Side-chain changes in a minibinder designed against an archaeal PadR family regulator

The target is a PadR family transcriptional regulator from Archaea, or possibly one domain of it. The binder is a helical protein of 71 residues.

Target sequence: MPRGRKPYSIVRKRIIDILFLLGKAYGYEVYKIYNHVFPKVSQRLIYYHLRKGAALGEIKINKITKESGNFSWGDSAEKIYYEIGENANPRINLCVKKYLKKIGRL

Starting binder sequence: GEEEERRLNRLLDRAIFAAAIARSEEEYREAVDEALAVVAKGPSAFSEEDLEMLAELKENPDIHPEYFRQQ

Co-folded model of the target and the binder:
Amino acid sequence: MPRGRKPYSIVRKRIIDILFLLGKAYGYEVYKIYNHVFPKVSQRLIYYHLRKGAALGEIKINKITKESGNFSWGDSAEKIYYEIGENANPRINLCVKKYLKKIGRL
Amino acid sequence: GEEEERRLNRLLDRAIFAAAIARSEEEYREAVDEALAVVAKGPSAFSEEDLEMLAELKENPDIHPEYFRQQ
């Protein structure tokens, strides 16, 4: 079955759990945390699910700047923040919480 | 080879990022077209999940950034 027929994504669920514990984060931060805690995924898959979550109201995008839009990843100074949206169903993911405490983000 | 695969993967990463932050339908469409062009250059460099992602981006334009314009 094509994966595009599934409304649920474990990757997006995990992203939402990360954002829930952080409050807000840059996409690159989500990518780095994800790949430390969970089986690795590509950077582009993270950004795809951030955008899809925003379209579904599960994720909220706070700022976008056109000047940085077509270039390197990880430029947090160009200030695209993500946070959970009203349609999110987050939970406290204990593996994420443990890692965030380890690195001082909680 | 492996160097070409890495290059194609970086190009796809750039295109998907551009789609993710597009502020107009034109910018979104250009980014998705670029992503499809990159995959066409070397489809074996990409996963089944990549291909499913691109198919969804192409078929579901209402995912793109109309909500940015309204806000």

The site centres on a basic, aromatic helix of the target that carries Arg44, Tyr47, Tyr48, Arg51 and Lys52, with Ile61 and Ile80 on nearby strands. Below, target residues are always identified as such, and all others belong to the binder. Each design is made from, and compared with, the best so far, called the incumbent. All structures and outcomes are model predictions, and none has been checked by experiment.

For the F17L/E27R/F46I/Y67H design, we expect binding to be much weaker than that of the starting incumbent. No reliable pose emerges. Phe17 on helix 1 had rested on target Tyr47, and Tyr67 on helix 4 against target Ile61, whereas Glu27 had no stable contact and Phe46 only grazed target Arg44. Reduced packing is a possible cause, but no single change can be blamed.

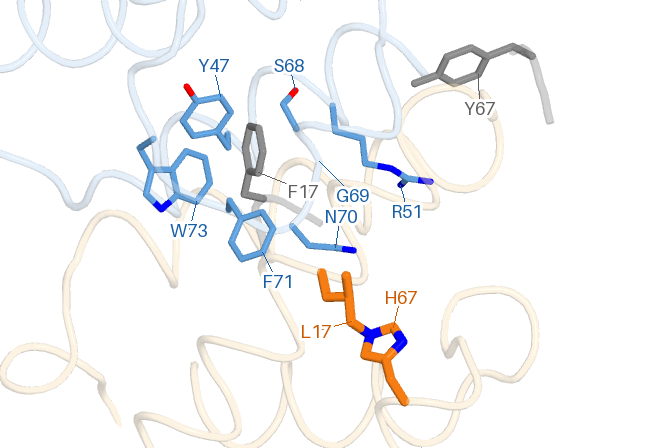
Y67H and F17L overlaid on the earlier pose near target Tyr47 and Arg51, with old side chains gray, new ones orange and target residues blue. Only one of the repeated predictions is pictured each time, with dashes for its possible hydrogen bonds; a bond that most other predictions lack is treated as absent in the text.

Swapping in I16V/I21V/E56D gives a much stronger predicted binder. The smaller valines on helix 1 keep the contacts of the isoleucines, Val16 with target Arg44 and Val21 with target Ile80. On helix 3, Asp56 retains the hydrogen bond to target Tyr48 and the salt bridge to target Lys52, and now also packs against that tyrosine. Shorter side chains may let the helices sit closer, although the credit cannot be divided. This design becomes the incumbent.

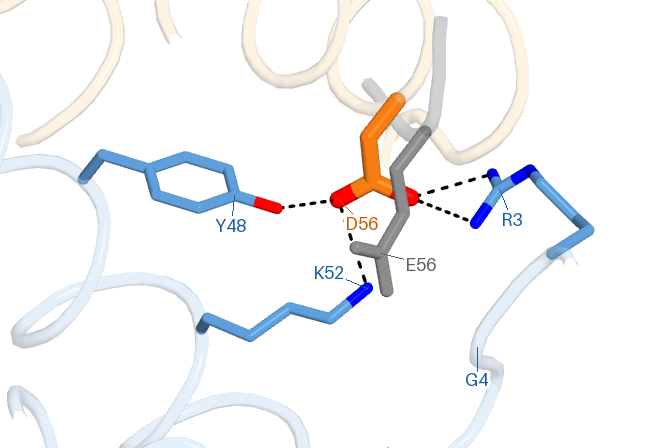
E56D beside target Tyr48 and Lys52.

On our reading of the model, F17E/D56E/N60D/I63V is a large loss for binding. The complex is no longer placed with confidence. Glu17 puts a charge where a phenyl ring met target Tyr47, and Glu56 restores the longer acid of the starting design. In the loop, Asn60 had no lasting contact and Ile63 bonded to target Arg51 through its backbone. The charge at position 17 is a plausible culprit.

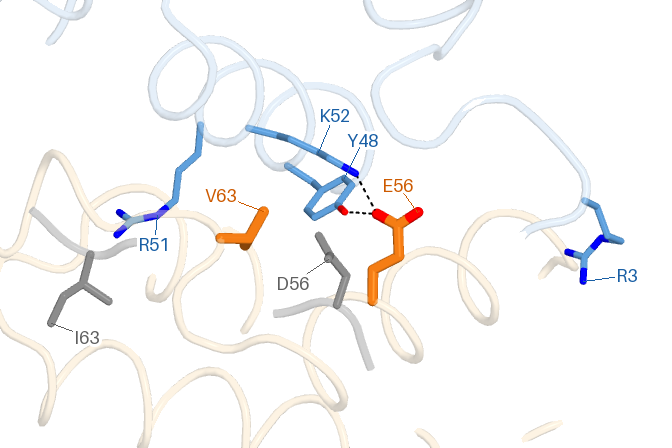
D56E and I63V near target Tyr48, Arg51 and Lys52.

Against the incumbent, L12I/D13I/L57F likely loses on binding by a wide margin. Leu12 and Asp13 on helix 1 had both packed on target Arg44, with Asp13 adding a salt bridge and a hydrogen bond to its backbone. Isoleucine can supply neither polar interaction. Phe57 also adds bulk where leucine lay against target Tyr48, and the design has no dependable pose.

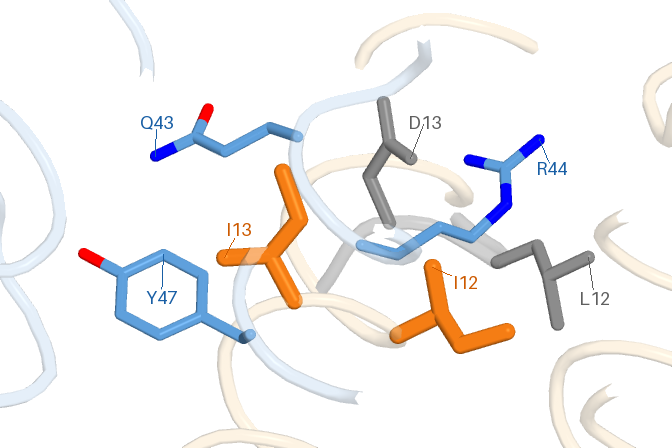
D13I and L12I near target Gln43, Arg44 and Tyr47.

For L12T/R23Y/F46V, we expect far weaker binding than the incumbent's. The loop residues Arg23 and Phe46 had little or no contact with the target, while Leu12 lay against target Arg44. Threonine offers less nonpolar surface and favors helices less, which may explain why the model cannot settle on a pose. The loop changes could also disturb the binder's own fold.

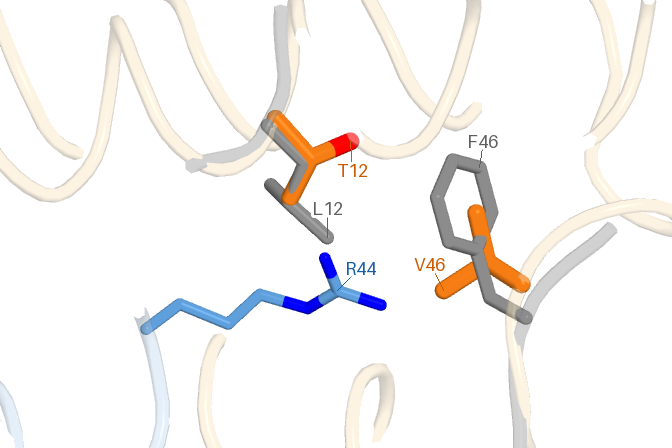
L12T and F46V overlaid on the earlier pose near target Arg44.

With L12D/F17I/D50Q/M53I swapped in, the binder is predicted to be much weaker. Its placement becomes uncertain. Besides exchanging the ring beside target Tyr47, the design alters the surroundings of target Arg44. Asp12 replaces a nonpolar contact, Gln50 gives up the charge behind a salt bridge from helix 3, and branched Ile53 replaces a flexible methionine that reached both target Arg44 and target Tyr48.

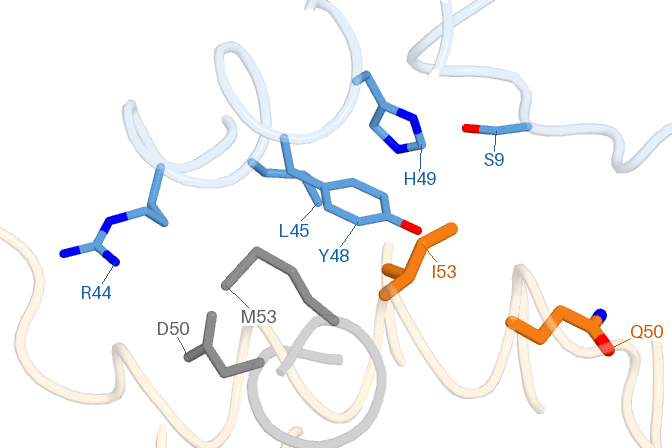
M53I and D50Q near target Arg44, Leu45 and Tyr48.

As modelled, F17I/E49Q/I63M/H64R is a gain for binding. Ile17 packs on target Gln43 as well as target Tyr47, so F17I alone is unlikely to explain the preceding loss. Gln49 on helix 3 stays against target Leu45. In the loop, Met63 keeps the backbone bond to target Arg51 and reaches target Ala55, while Arg64, like the histidine, only brushes target Arg51. Ala22 gains a backbone bond to that arginine, and Pro65 settles on target Ala54 and Ile61. The broader contact probably underlies the gain, and all four changes pass into the new incumbent.

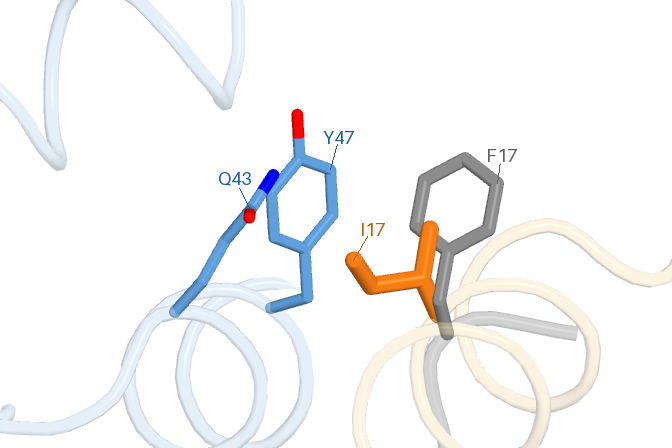
F17I beside target Gln43 and Tyr47.

Relative to the incumbent, L12M/I17A/A19R/A20D likely loses heavily on binding. No credible pose remains. Ala19 and Ala20, near the end of helix 1, had made backbone hydrogen bonds to target Arg51, and Ala20 also packed on it and on target Tyr47. Larger, charged residues may not fit so close an approach. Ala17 also removes most of a packing side chain, and Met12 reshapes the contact with target Arg44.

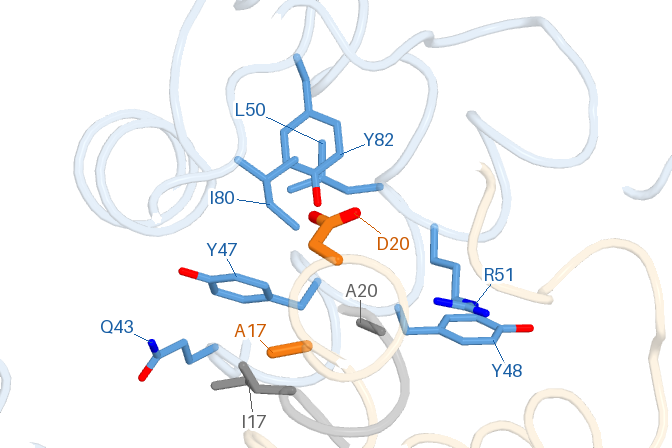
A20D and I17A overlaid on the earlier pose near target Gln43, Tyr47 and Arg51.

For A19K/M53K/N60R/R64E, we expect binding to fall far below the incumbent's. Lys53 brings a positive charge to where methionine packed on target Arg44 and Tyr48, and Lys19 adds another near target Arg51. Repulsion from this basic surface could explain the lack of a confident pose. Loop positions 60 and 64 had little or no direct contact to lose.

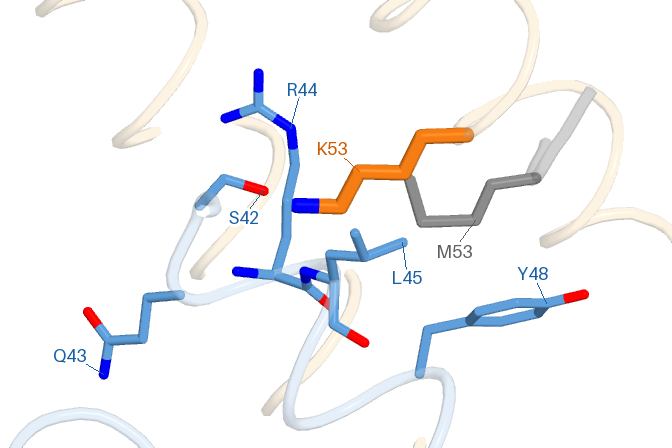
M53K overlaid on the earlier pose near target Arg44, Leu45 and Tyr48.

Introducing L12I/D13L/Q49K/D56N leaves a much weaker predicted binder. The model finds no convincing arrangement. Leu13 and Asn56 remove the acids that paired with target Arg44 and Lys52, respectively, while Lys49 adds positive charge beside target Leu45. Poorer charge matching is a reasonable inference, although Ile12 also alters the packing on target Arg44.

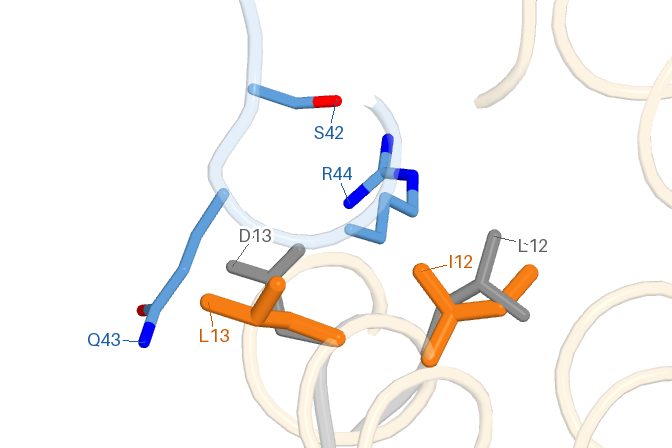
D13L and L12I overlaid on the earlier pose near target Gln43 and Arg44.

We read D13F/I17L/R23L/Y28W as a large predicted loss for binding. Phe13 cannot form the salt bridge to target Arg44, nor Leu23 the one that Arg23 makes with target Glu78 in this incumbent. Leu17 changes the shape presented to target Gln43 and Tyr47, and Trp28 enlarges the helix 2 ring that lay on target Arg51. As with the earlier nonpolar replacements of Asp13, no pose is well supported.

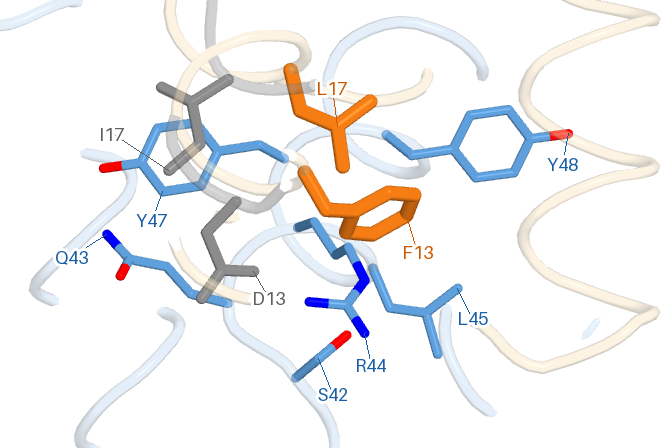
D13F and I17L overlaid on the earlier pose near target Gln43, Arg44 and Tyr47.

Against the incumbent, V16I/I17K/R29Y/M63I likely binds far less well. Its position on the target is unresolved. Ile16 and Ile63 restore starting residues beside target Arg44 and Arg51, and Arg29 on helix 2 had no stable contact. Lys17 is the more obvious suspect, since it puts a charge into the packing against target Gln43 and Tyr47, as Glu17 did at that position earlier.

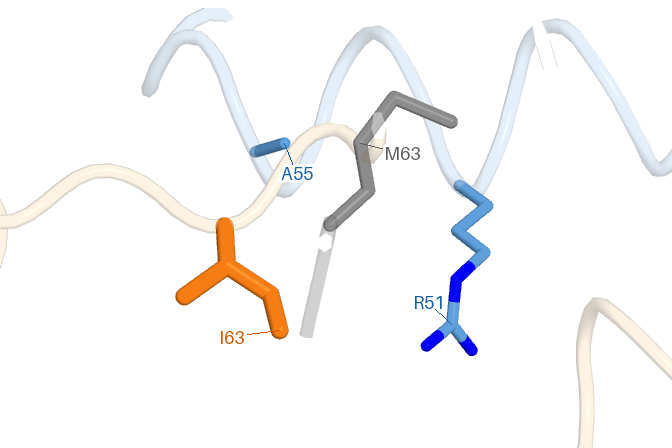
M63I overlaid on the earlier pose near target Arg51 and Ala55.

For A20R/Q49M/D56S/P65F, we expect much weaker binding than the incumbent's. Again the pose is unreliable. Arg20 places a long cation where alanine fitted against target Tyr47 and Arg51, and Phe65 replaces the compact proline lying on target Arg51, Ala54 and Ile61. Either could crowd the interface. Ser56 also forfeits the salt bridge to target Lys52, while Met49 changes the contact with target Leu45.

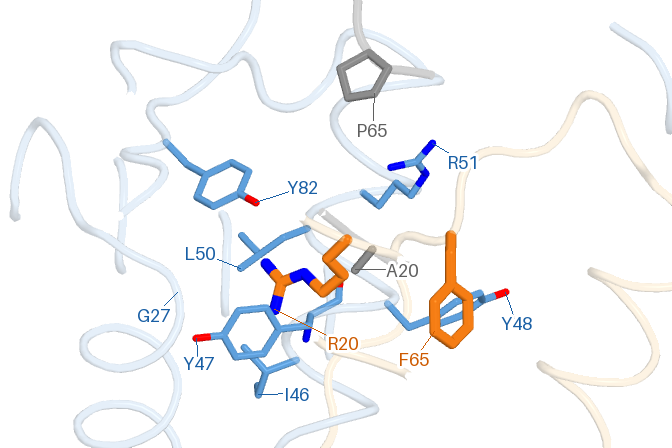
A20R and P65F overlaid on the earlier pose near target Tyr47 and Arg51.

Swap in R23V/F46L/L57I/R64L and the binder ends up weaker in the prediction. It still docks, but Val23 loses the salt bridge to target Glu78 and only skims target Lys63. Ile57 preserves the packing on target Tyr48, and positions 46 and 64 remain marginal. Elsewhere, Asn9 loses its backbone bond to target Arg44, and Tyr67 and Phe68 leave target Ile64. The missing ion pair may contribute, along with this loosening at the edges.

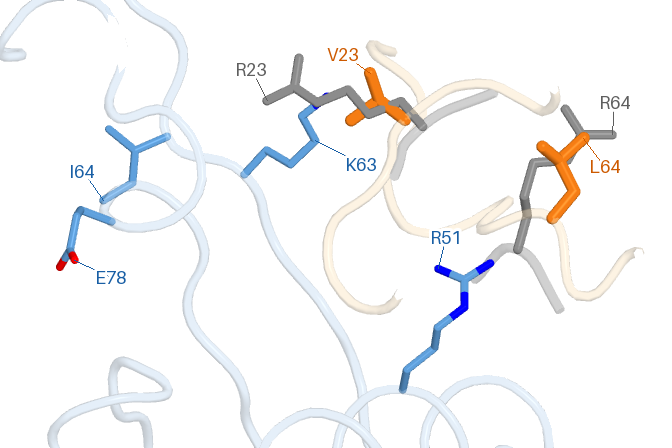
R23V and R64L near target Arg51, Lys63 and Glu78.

By the model's account, K41R/E52D/Y67E makes little difference to binding. Positions 41 and 52, on helices 2 and 3, have no persistent contact before or after. Glu67 gives up the tyrosine's packing on target Ile61 and Ile64, Phe68 leaves target Ile64, and the backbone bonds from Ala22 and Met63 to target Arg51 disappear. The contacts do not explain the tie, but it suggests that Tyr67 is dispensable. The incumbent is retained.

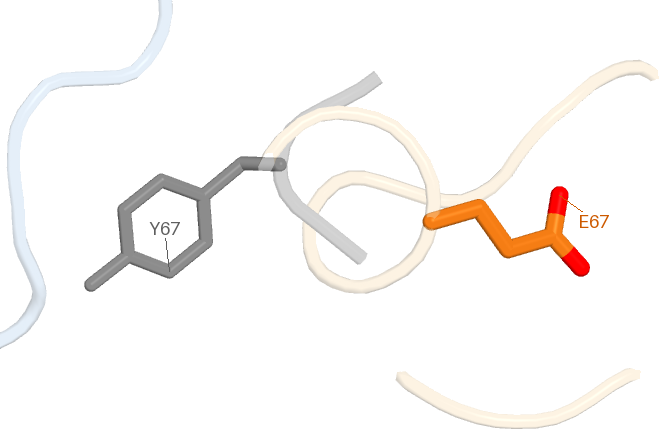
Y67E, with the old binder overlaid on the new pose and no target residue close enough to draw.

Against the incumbent, A19K/A20S/Q49F likely loses on binding by a large margin. The binder shifts, and Lys19 and Ser20 keep none of the alanines' contacts with target Arg51 and Tyr47. Phe49 spreads over target Ile10, Val11 and Leu45, and Met63 packs on target Tyr48 and Arg51. However, Asp13 loses its packing on target Arg44 and its bond to that residue's backbone, and Ile17 leaves target Gln43. The new nonpolar contacts apparently do not make up for displacing helix 1.

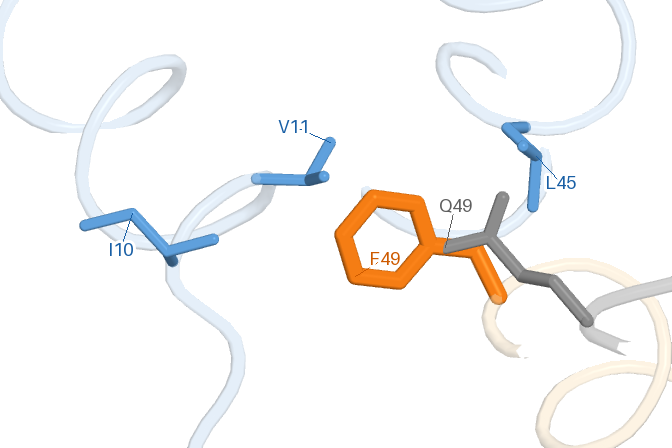
Q49F beside target Ile10, Val11 and Leu45.

The best design overall is I16V/F17I/I21V/E49Q/E56D/I63M/H64R. It has a confidently modelled interface and is predicted to bind far more strongly than the starting design.

Final binder sequence: GEEEERRLNRLLDRAVIAAAVARSEEEYREAVDEALAVVAKGPSAFSEQDLEMLADLKENPDMRPEYFRQQ

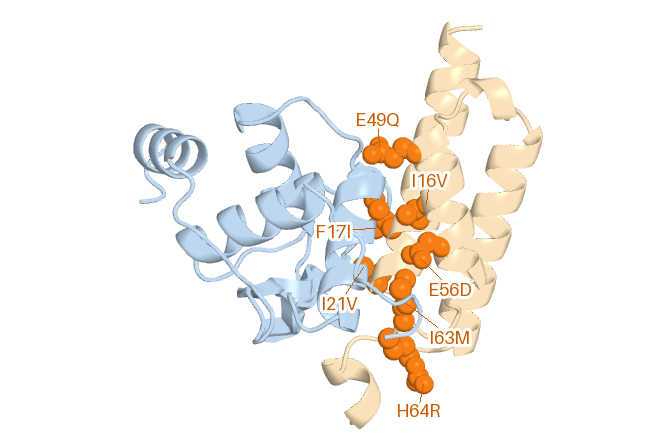
The final complex, with the target pale blue, the binder pale orange and side chains that differ from the start as orange spheres.

Because changes always come in groups, preferences at single positions are inferences. The predictions favor acids facing the target's basic helix, with Asp13 and Asp50 at target Arg44 and Asp56 at target Tyr48 and Lys52. Around them they favor nonpolar packing: Leu12, Val16 and Met53 on target Arg44, Ile17 on target Gln43 and Tyr47, Val21 on target Ile80, and leucine at position 57 on target Tyr48. Near target Arg51, they favor small alanines at positions 19 and 20, whose backbone can approach it, with Tyr28, Met63 and Pro65 alongside and Arg23 reaching target Glu78.

The predictions disfavor designs that remove the interface acids, put charge at positions 17 or 53, or enlarge positions 19 and 20. Positions 41, 52 and 67 appear more tolerant, and extra hydrophobic contact at the edge of the site seems a poor trade for keeping helix 1 seated against target Arg44, Tyr47 and Arg51.